Substitutions in an antibody Fv against phenol hydroxylase

The target is phenol hydroxylase from Alteromonadales, possibly one domain of it.

Target, whose residues are written without a prefix: MKTSYLDLDLIKRDGPFDEFKQDVSVVSVELKSGEQCHQILLMYPNEIIGMNGMSSLPFAVEEVNKVFQTKDDLSTRADMSWVFRERNSKF

Starting antibody Fv, with heavy chain H: and light chain L:, each numbered sequentially: VH: QVQLVQSGAEVKKPGSSVKVSCEASGVSIDDLIISWVRQAPGQGLEWMGGINPFFGIANYAQKFQGRVTITADGLTSTVYMELSRLRSEDTAVYFCARDFQESTPYGRGLDIWGQGTMVTVSA VL: DIQMTQSPSSLSASVGDRVTITCRASQSIDRYLNWYQQKPGKAPSLLIFSASNLQSGVPSRFSGSGSGTDFTLTISSLQPEDFATYYCQQYEVYPWTFGQGTKVEIK

Computed backbone of the complex, before any changes:
Amino acid sequence: MKTSYLDLDLIKRDGPFDEFKQDVSVVSVELKSGEQCHQILLMYPNEIIGMNGMSSLPFAVEEVNKVFQTKDDLSTRADMSWVFRERNSKF
Amino acid sequence: QVQLVQSGAEVKKPGSSVKVSCEASGVSIDDLIISWVRQAPGQGLEWMGGINPFFGIANYAQKFQGRVTITADGLTSTVYMELSRLRSEDTAVYFCARDFQESTPYGRGLDIWGQGTMVTVSA
Amino acid sequence: DIQMTQSPSSLSASVGDRVTITCRASQSIDRYLNWYQQKPGKAPSLLIFSASNLQSGVPSRFSGSGSGTDFTLTISSLQPEDFATYYCQQYEVYPWTFGQGTKVEIK
Repeated sequence: MKTSYLDLDLIKRDGPFDEFKQDVSVVSVELKSGEQCHQILLMYPNEIIGMNGMSSLPFAVEEVNKVFQTKDDLSTRADMSWVFRERNSKF
Repeated sequence: QVQLVQSGAEVKKPGSSVKVSCEASGVSIDDLIISWVRQAPGQGLEWMGGINPFFGIANYAQKFQGRVTITADGLTSTVYMELSRLRSEDTAVYFCARDFQESTPYGRGLDIWGQGTMVTVSA
Repeated sequence: DIQMTQSPSSLSASVGDRVTITCRASQSIDRYLNWYQQKPGKAPSLLIFSASNLQSGVPSRFSGSGSGTDFTLTISSLQPEDFATYYCQQYEVYPWTFGQGTKVEIK
């Protein structure tokens, strides 16, 4: 199973993140290129498990420069439909 | 209030599989995160994996990857751990436990445990 | 995987003694460490979470300290019911890992 684990030092530097459910937050990332991606489902401690509207991660975790939460992230309560199919244990 | 009750002891042959159940009472299974921990006779504790039923997400220790499957049934409020291709080294007591977050920042622990299920693997 | 090493593996002490158990992580785990107590034939029970926070219902004679790689569980005045095996456990990163245990015997 391919995993999408962020650098734990990065999570410690930029966190903690508000969790809308135990162990799970909606976050955004800025890539080293400067590009931002939003509405990402992060599971404690450092795994990206999904992203709104995406079937897989559109970047390599090594490209991530920082992690943050927008107002939209903080107001969003993701559900199982955000979880990447290959990561969802029900498939 | 929350209780975890496990299925009874099992005796298995090498090469077979075992499926241990862990029934939660007093709470919806979708509000729980459950870990499985085993203990061979006279040995220490070993984390095998866990499940977050709300998101359908399971994590496994690499040692058990490919042999262990953890699932949940919301209708019966039960979590299952299945271990395949059993070997004599798999003889152990298997525990389920609630992985509970106490407070910020990041306090969490296995605070409620099932009674344990003895699995004996012998020819 | 983060290796957790406890010391000593076993000890004997008298009622009333101060008992100290140490736990060392193979890399920094900040304060993400728990202590469990296990009595023979029983499931473990959570004593301390986040290195130093007592779980509800745990007697105040138990305390935890440390951060980074070196952690200590202290029982300030050992009681007969404290005869058990004690485990540390890290939750910094998956897989969660336990120390090998420390058996405390009452003289």

The structures and effects described here are what a structure prediction model expects, and real binding may differ.

1. The first mutant carried H:I33V, a substitution in CDR-H1. In the starting design, which served as the first reference, H:I33 lay against Q22 and D23, two neighboring residues in a loop of the target. The calculation saw essentially no difference, and the reference was kept. H:V33 still reached Q22 but no longer D23. Elsewhere, H:N52 gained a hydrogen bond to the backbone of Q22, while L:D30 lost its salt bridge with K12. Valine is only slightly smaller than isoleucine and equally nonpolar, which may be why so little changed.

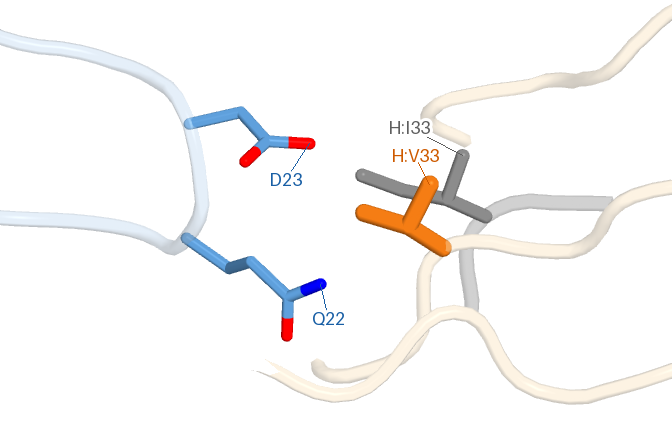
H:I33V in close-up, with the old side chain in gray, the new one in orange and target residues Q22 and D23 in blue. In every panel, a dashed line is a polar contact in that particular model; some don't hold up in repeat predictions, and the text doesn't count them.

2. The next mutant carried H:R108K, in CDR-H3. H:R108 formed a salt bridge with the target's D23 and also rested against Y44. The substitution was favored by the calculation, so this mutant became the reference. H:K108 kept both contacts, as might be expected when one positively charged side chain replaces another. The only listed change was elsewhere, where H:F55 now touched K21. These contacts do not clearly explain the predicted gain.

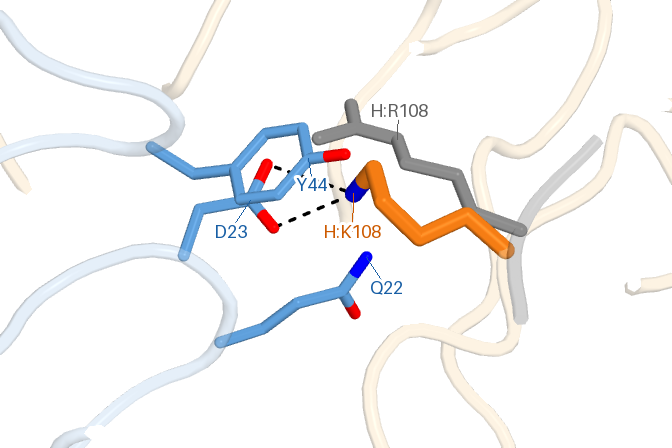
H:R108K in close-up, with target residues Q22, D23 and Y44.

3. H:D99R exchanged an acid in CDR-H3 for a base. The backbone of H:D99 made a hydrogen bond to Q22, while its negative side chain sat near the target's D23, also negative. The mutant was much less likely to bind, by the model, and the reference stayed. H:R99 did form a salt bridge with D23 and touched Q22, but the backbone hydrogen bond was gone. H:K108 also picked up a salt bridge with E19, and H:I57 lost its contact with V83. Pairing opposite charges was evidently not enough here, and the contacts leave the size of the loss unexplained.

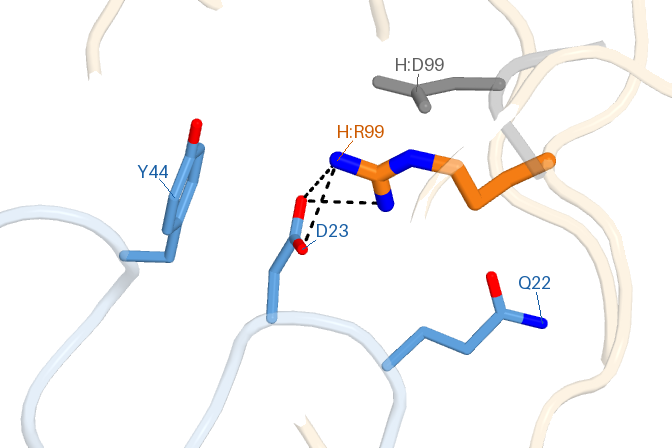
H:D99R in close-up, with target residues Q22, D23 and Y44.

4. H:I57P fell in CDR-H2. In the reference, H:I57 nestled against M43, V83 and R87 of the target, a largely nonpolar surface. This was a far poorer predicted binder, and it was not carried forward. The model could not place the mutant reliably, so there are no new contacts to compare. Proline's smaller, more rigid side chain may have filled this site less well than isoleucine.

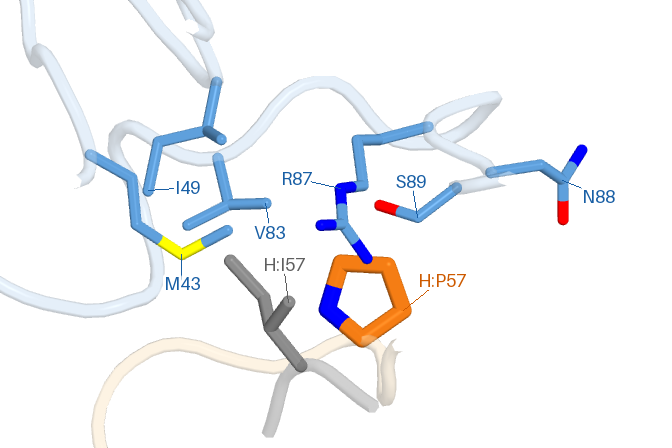
H:I57P in close-up, the mutant laid onto the earlier pose, with target residues M43, I49, V83, R87, N88 and S89.

5. H:N52Y put a large aromatic residue into CDR-H2. H:N52 had only marginal contact with Q22 and V24 of the target. The substitution was strongly favored by the calculation, and the mutant became the new reference. The side chain of H:Y52 made a hydrogen bond to the backbone of Q22 and lay against the same residue. Tyrosine probably helped by offering both a broad ring and a polar hydroxyl where asparagine had done little.

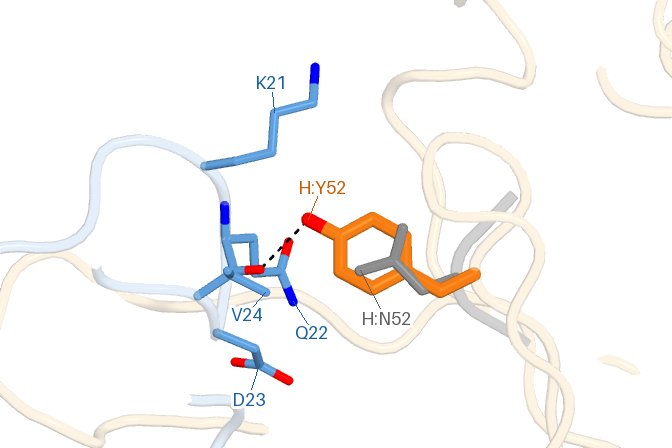
H:N52Y in close-up, with target residues K21, Q22, D23 and V24.

6. L:Y91F removed a hydroxyl from CDR-L3. L:Y91 rested against the target's Y44 and made a hydrogen bond to it through its own backbone. By the model, the mutant was about as likely to bind as the reference, which was retained. L:F91 kept the backbone hydrogen bond, though the side-chain contact was no longer listed, and H:F54 now touched D79. Since that hydrogen bond never depended on the hydroxyl, its survival may account for the small effect.

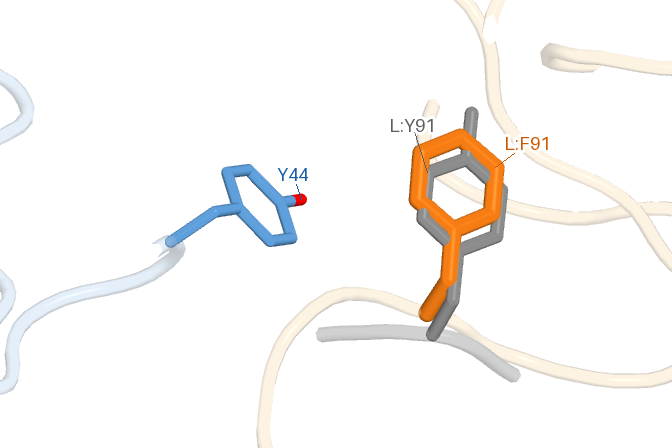
L:Y91F in close-up, with target residue Y44.

7. H:D30Q replaced an acid in CDR-H1 with a neutral, polar side chain. H:D30 came just within reach of the target's K21. The substitution was expected neither to help nor to hurt, and the reference did not change. H:Q30 had no lasting contact with the target. With so little interaction to lose, a neutral result seems reasonable.

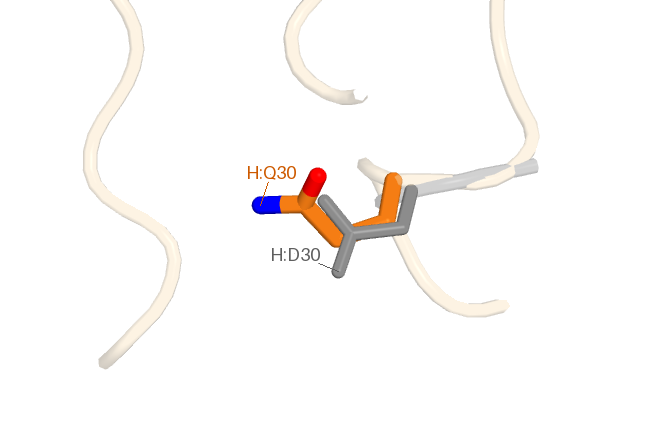
H:D30Q in close-up, where no target residue is near enough to be drawn.

8. H:I33V was then made in the newer reference, alongside H:Y52. H:I33 again lay against Q22 and D23. This time the substitution was disfavored by the calculation, and the reference stood. H:V33 kept Q22 and lost D23, as before, but H:Y52 also shifted. It gave up its contact with Q22 and its hydrogen bond to that residue's backbone, and turned to D23 and M43 instead. The slightly smaller valine may have supported this arrangement less well.

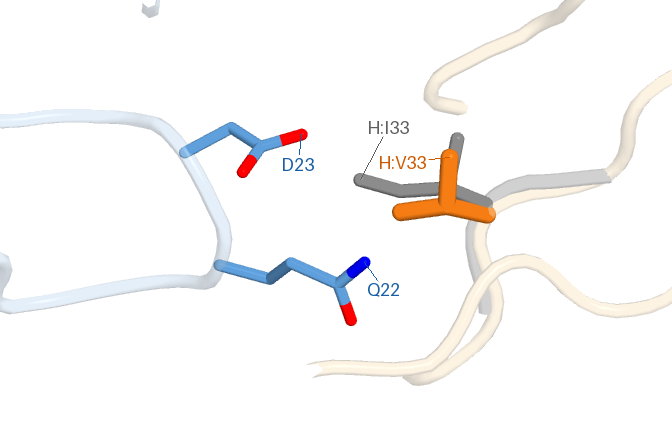
H:I33V in close-up, made in the newer reference, with target residues Q22 and D23.

9. H:Q101S shortened a polar side chain in CDR-H3. H:Q101 made a hydrogen bond to E19 and lay against Q22, both in the target's loops. The mutant was a much poorer predicted binder, and the reference was kept. H:S101 lost both interactions and came only marginally near Y44. H:Y106 also lost Y44, and H:I57 lost M43. Serine is probably too short to do the work of glutamine here.

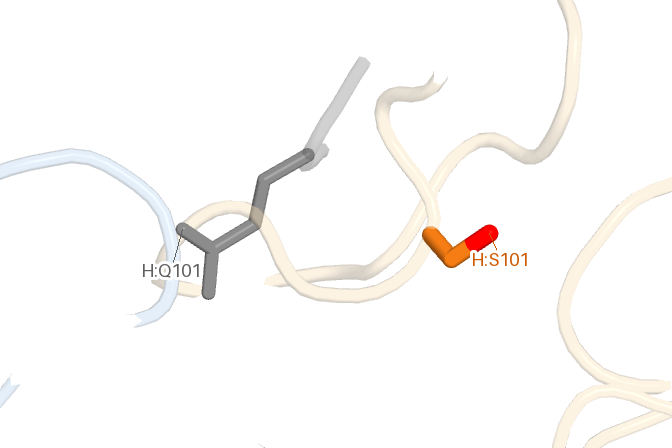
H:Q101S in close-up, the old binder laid onto the new pose, with no target residue near enough to be drawn.

10. H:D99E kept the negative charge in CDR-H3 but lengthened the side chain. H:D99 sat near the negative D23, and its backbone made a hydrogen bond to Q22. The model judged the mutant far less likely to bind, so it was set aside. H:E99 retained both features. Elsewhere, H:Y52 gained V24 and L:E92 lost L8. These modest differences do not explain so large a predicted loss.

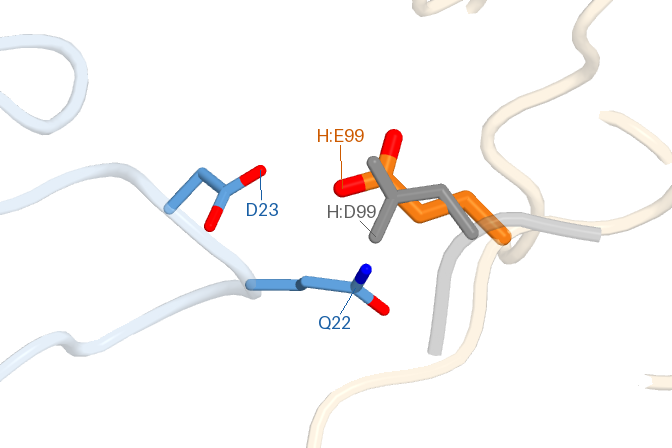
H:D99E in close-up, with target residues Q22 and D23.

11. H:Y106F took a hydroxyl from another CDR-H3 tyrosine. H:Y106 rested against P16 and Y44 of the target. The calculation rated mutant and reference about equal, and the reference remained. H:F106 still touched Y44 but not P16. Keeping the aromatic ring was probably enough to preserve most of what this position contributed.

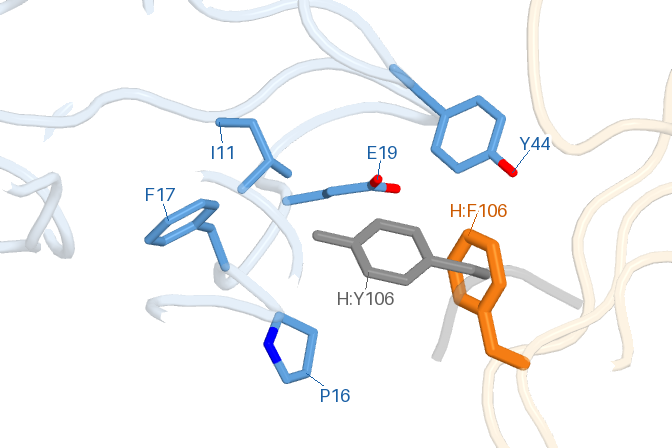
H:Y106F in close-up, with target residues I11, P16, F17, E19 and Y44.

12. H:Y52F tested the hydroxyl of the CDR-H2 tyrosine. H:Y52 lay against Q22 and made a hydrogen bond to its backbone. The substitution was expected to hurt, and the reference was unchanged. H:F52 touched K21 and V24 instead, with no hydrogen bond to Q22. Phenylalanine has the ring but not the hydroxyl, so the lost hydrogen bond is a likely contributor.

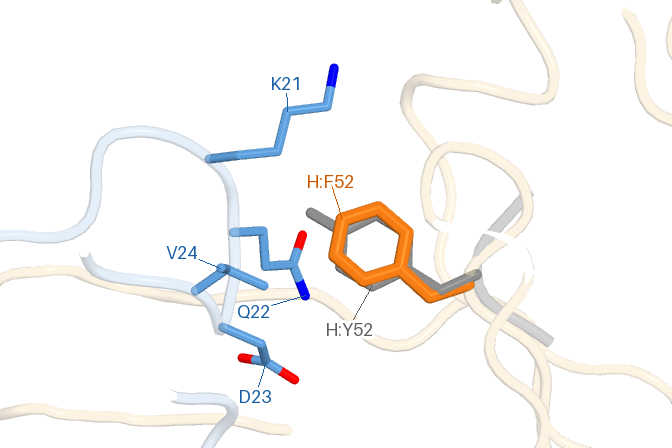
H:Y52F in close-up, with target residues K21, Q22, D23 and V24.

13. H:D99Q replaced the CDR-H3 acid with a neutral side chain. H:D99 placed its negative charge near D23 and made a backbone hydrogen bond to Q22. The mutant was an equally good predicted binder, and the reference was retained. H:Q99 kept the backbone hydrogen bond and removed the unfavorable pairing of charges. L:W96 also gained a hydrogen bond to Y44, yet none of this produced a predicted gain.

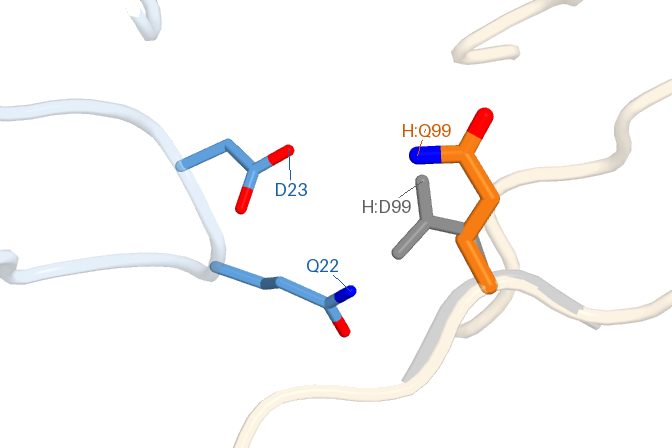
H:D99Q in close-up, with target residues Q22 and D23.

14. H:D31R reversed a charge in CDR-H1. H:D31 formed a salt bridge with the target's K21. The substitution was strongly disfavored by the calculation, and the reference held. The antibody settled in a different pose, with H:R31 making a hydrogen bond to N46. A positive side chain would be expected to repel K21, which may be why the original arrangement was lost.

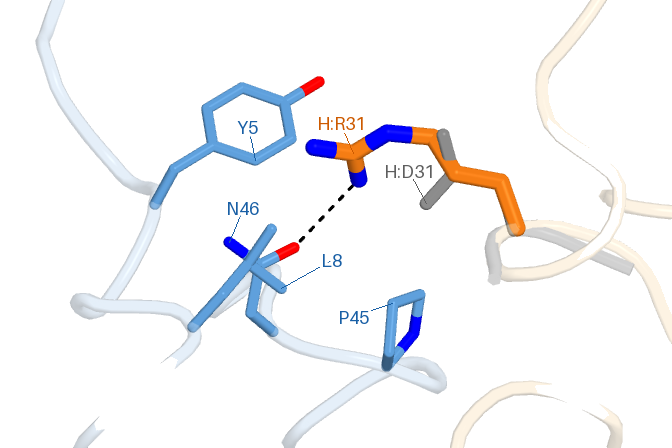
H:D31R in close-up, the old binder laid onto the new pose, with target residues Y5, L8, P45 and N46.

15. H:I57Q brought a polar side chain to CDR-H2. H:I57 was in contact with M43, I49 and V83, all nonpolar. The mutant was much less likely to bind, by the model, and was not adopted. H:Q57 kept M43 and gained a hydrogen bond to R87, but lost I49 and V83, while H:N59 lost its own hydrogen bond to R87. A polar group probably suits this nonpolar surface poorly.

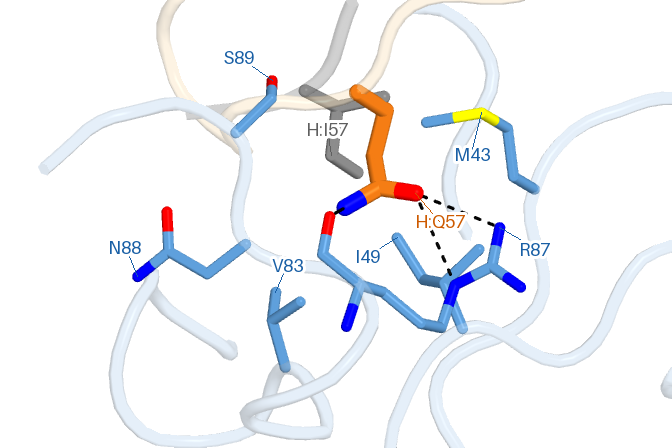
H:I57Q in close-up, with target residues M43, I49, V83, R87, N88 and S89.

16. L:Y32F removed a hydroxyl from CDR-L1. L:Y32 was at the edge of contact with K12 and Y44 of the target. No real change was predicted, and the reference stayed in place. L:F32 remained only loosely near Y44. The position seems to have had little contact to lose.

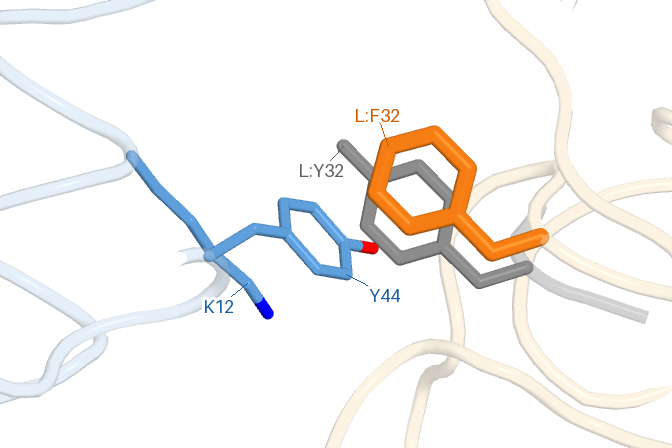
L:Y32F in close-up, with target residues K12 and Y44.

17. H:Y52S cut the CDR-H2 tyrosine down to a small polar residue. H:Y52 still held Q22 through side-chain contact and a hydrogen bond to its backbone. The mutant was a far poorer predicted binder, and the reference was kept. H:S52 lost both interactions and came only marginally near M43. Serine has a hydroxyl but no ring, and is probably too small to replace tyrosine.

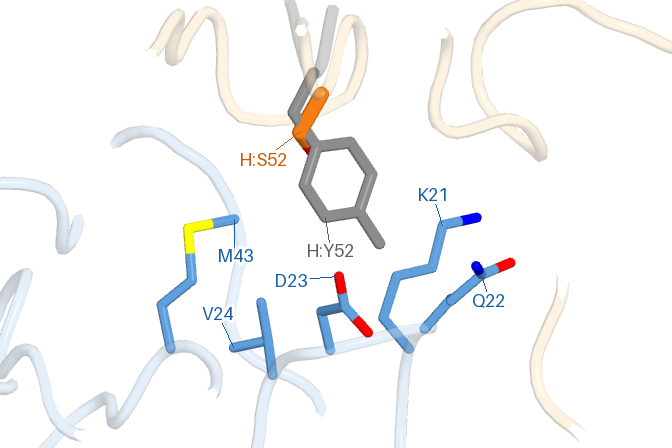
H:Y52S in close-up, with target residues K21, Q22, D23, V24 and M43.

The best predicted binder was therefore the reference established by mutant 5, which carries H:R108K and H:N52Y. The calculation strongly favored it over the starting design.

Final antibody Fv: VH: QVQLVQSGAEVKKPGSSVKVSCEASGVSIDDLIISWVRQAPGQGLEWMGGIYPFFGIANYAQKFQGRVTITADGLTSTVYMELSRLRSEDTAVYFCARDFQESTPYGKGLDIWGQGTMVTVSA VL: DIQMTQSPSSLSASVGDRVTITCRASQSIDRYLNWYQQKPGKAPSLLIFSASNLQSGVPSRFSGSGSGTDFTLTISSLQPEDFATYYCQQYEVYPWTFGQGTKVEIK

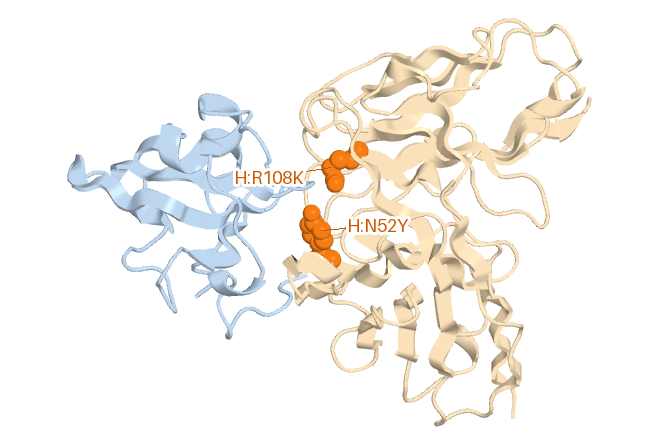
The whole final complex, with the target in pale blue, the binder in pale orange and the side chains that differ from the start as orange spheres.

The predictions favor a binder that holds the target's loop from K21 to D23 while covering the nonpolar surface beside it. H:52 should be tyrosine: asparagine, phenylalanine and serine all ranked lower, which suggests that ring and hydroxyl both matter. H:57 should stay isoleucine, facing M43, I49 and V83, since proline and glutamine were both strongly disfavored. H:33 also favors isoleucine, although valine was neutral before H:Y52 was present.

Charge matters at the edges. An acid at H:31 suits K21, and arginine there should be avoided. At H:108, lysine was preferred to arginine opposite D23, for reasons the contacts do not show. H:101 favors glutamine, which reaches E19 and Q22, over the shorter serine. H:99 accepts aspartate or glutamine but not glutamate or arginine, a pattern that neither charge nor size explains simply.

Phenylalanine was tolerated in place of tyrosine at H:106, L:32 and L:91, and glutamine in place of aspartate at H:30, so these positions look more forgiving. H:F55, which touches several nonpolar target residues, and L:D30, which pairs with K12, also appear to support the interface, but neither was tested by substitution.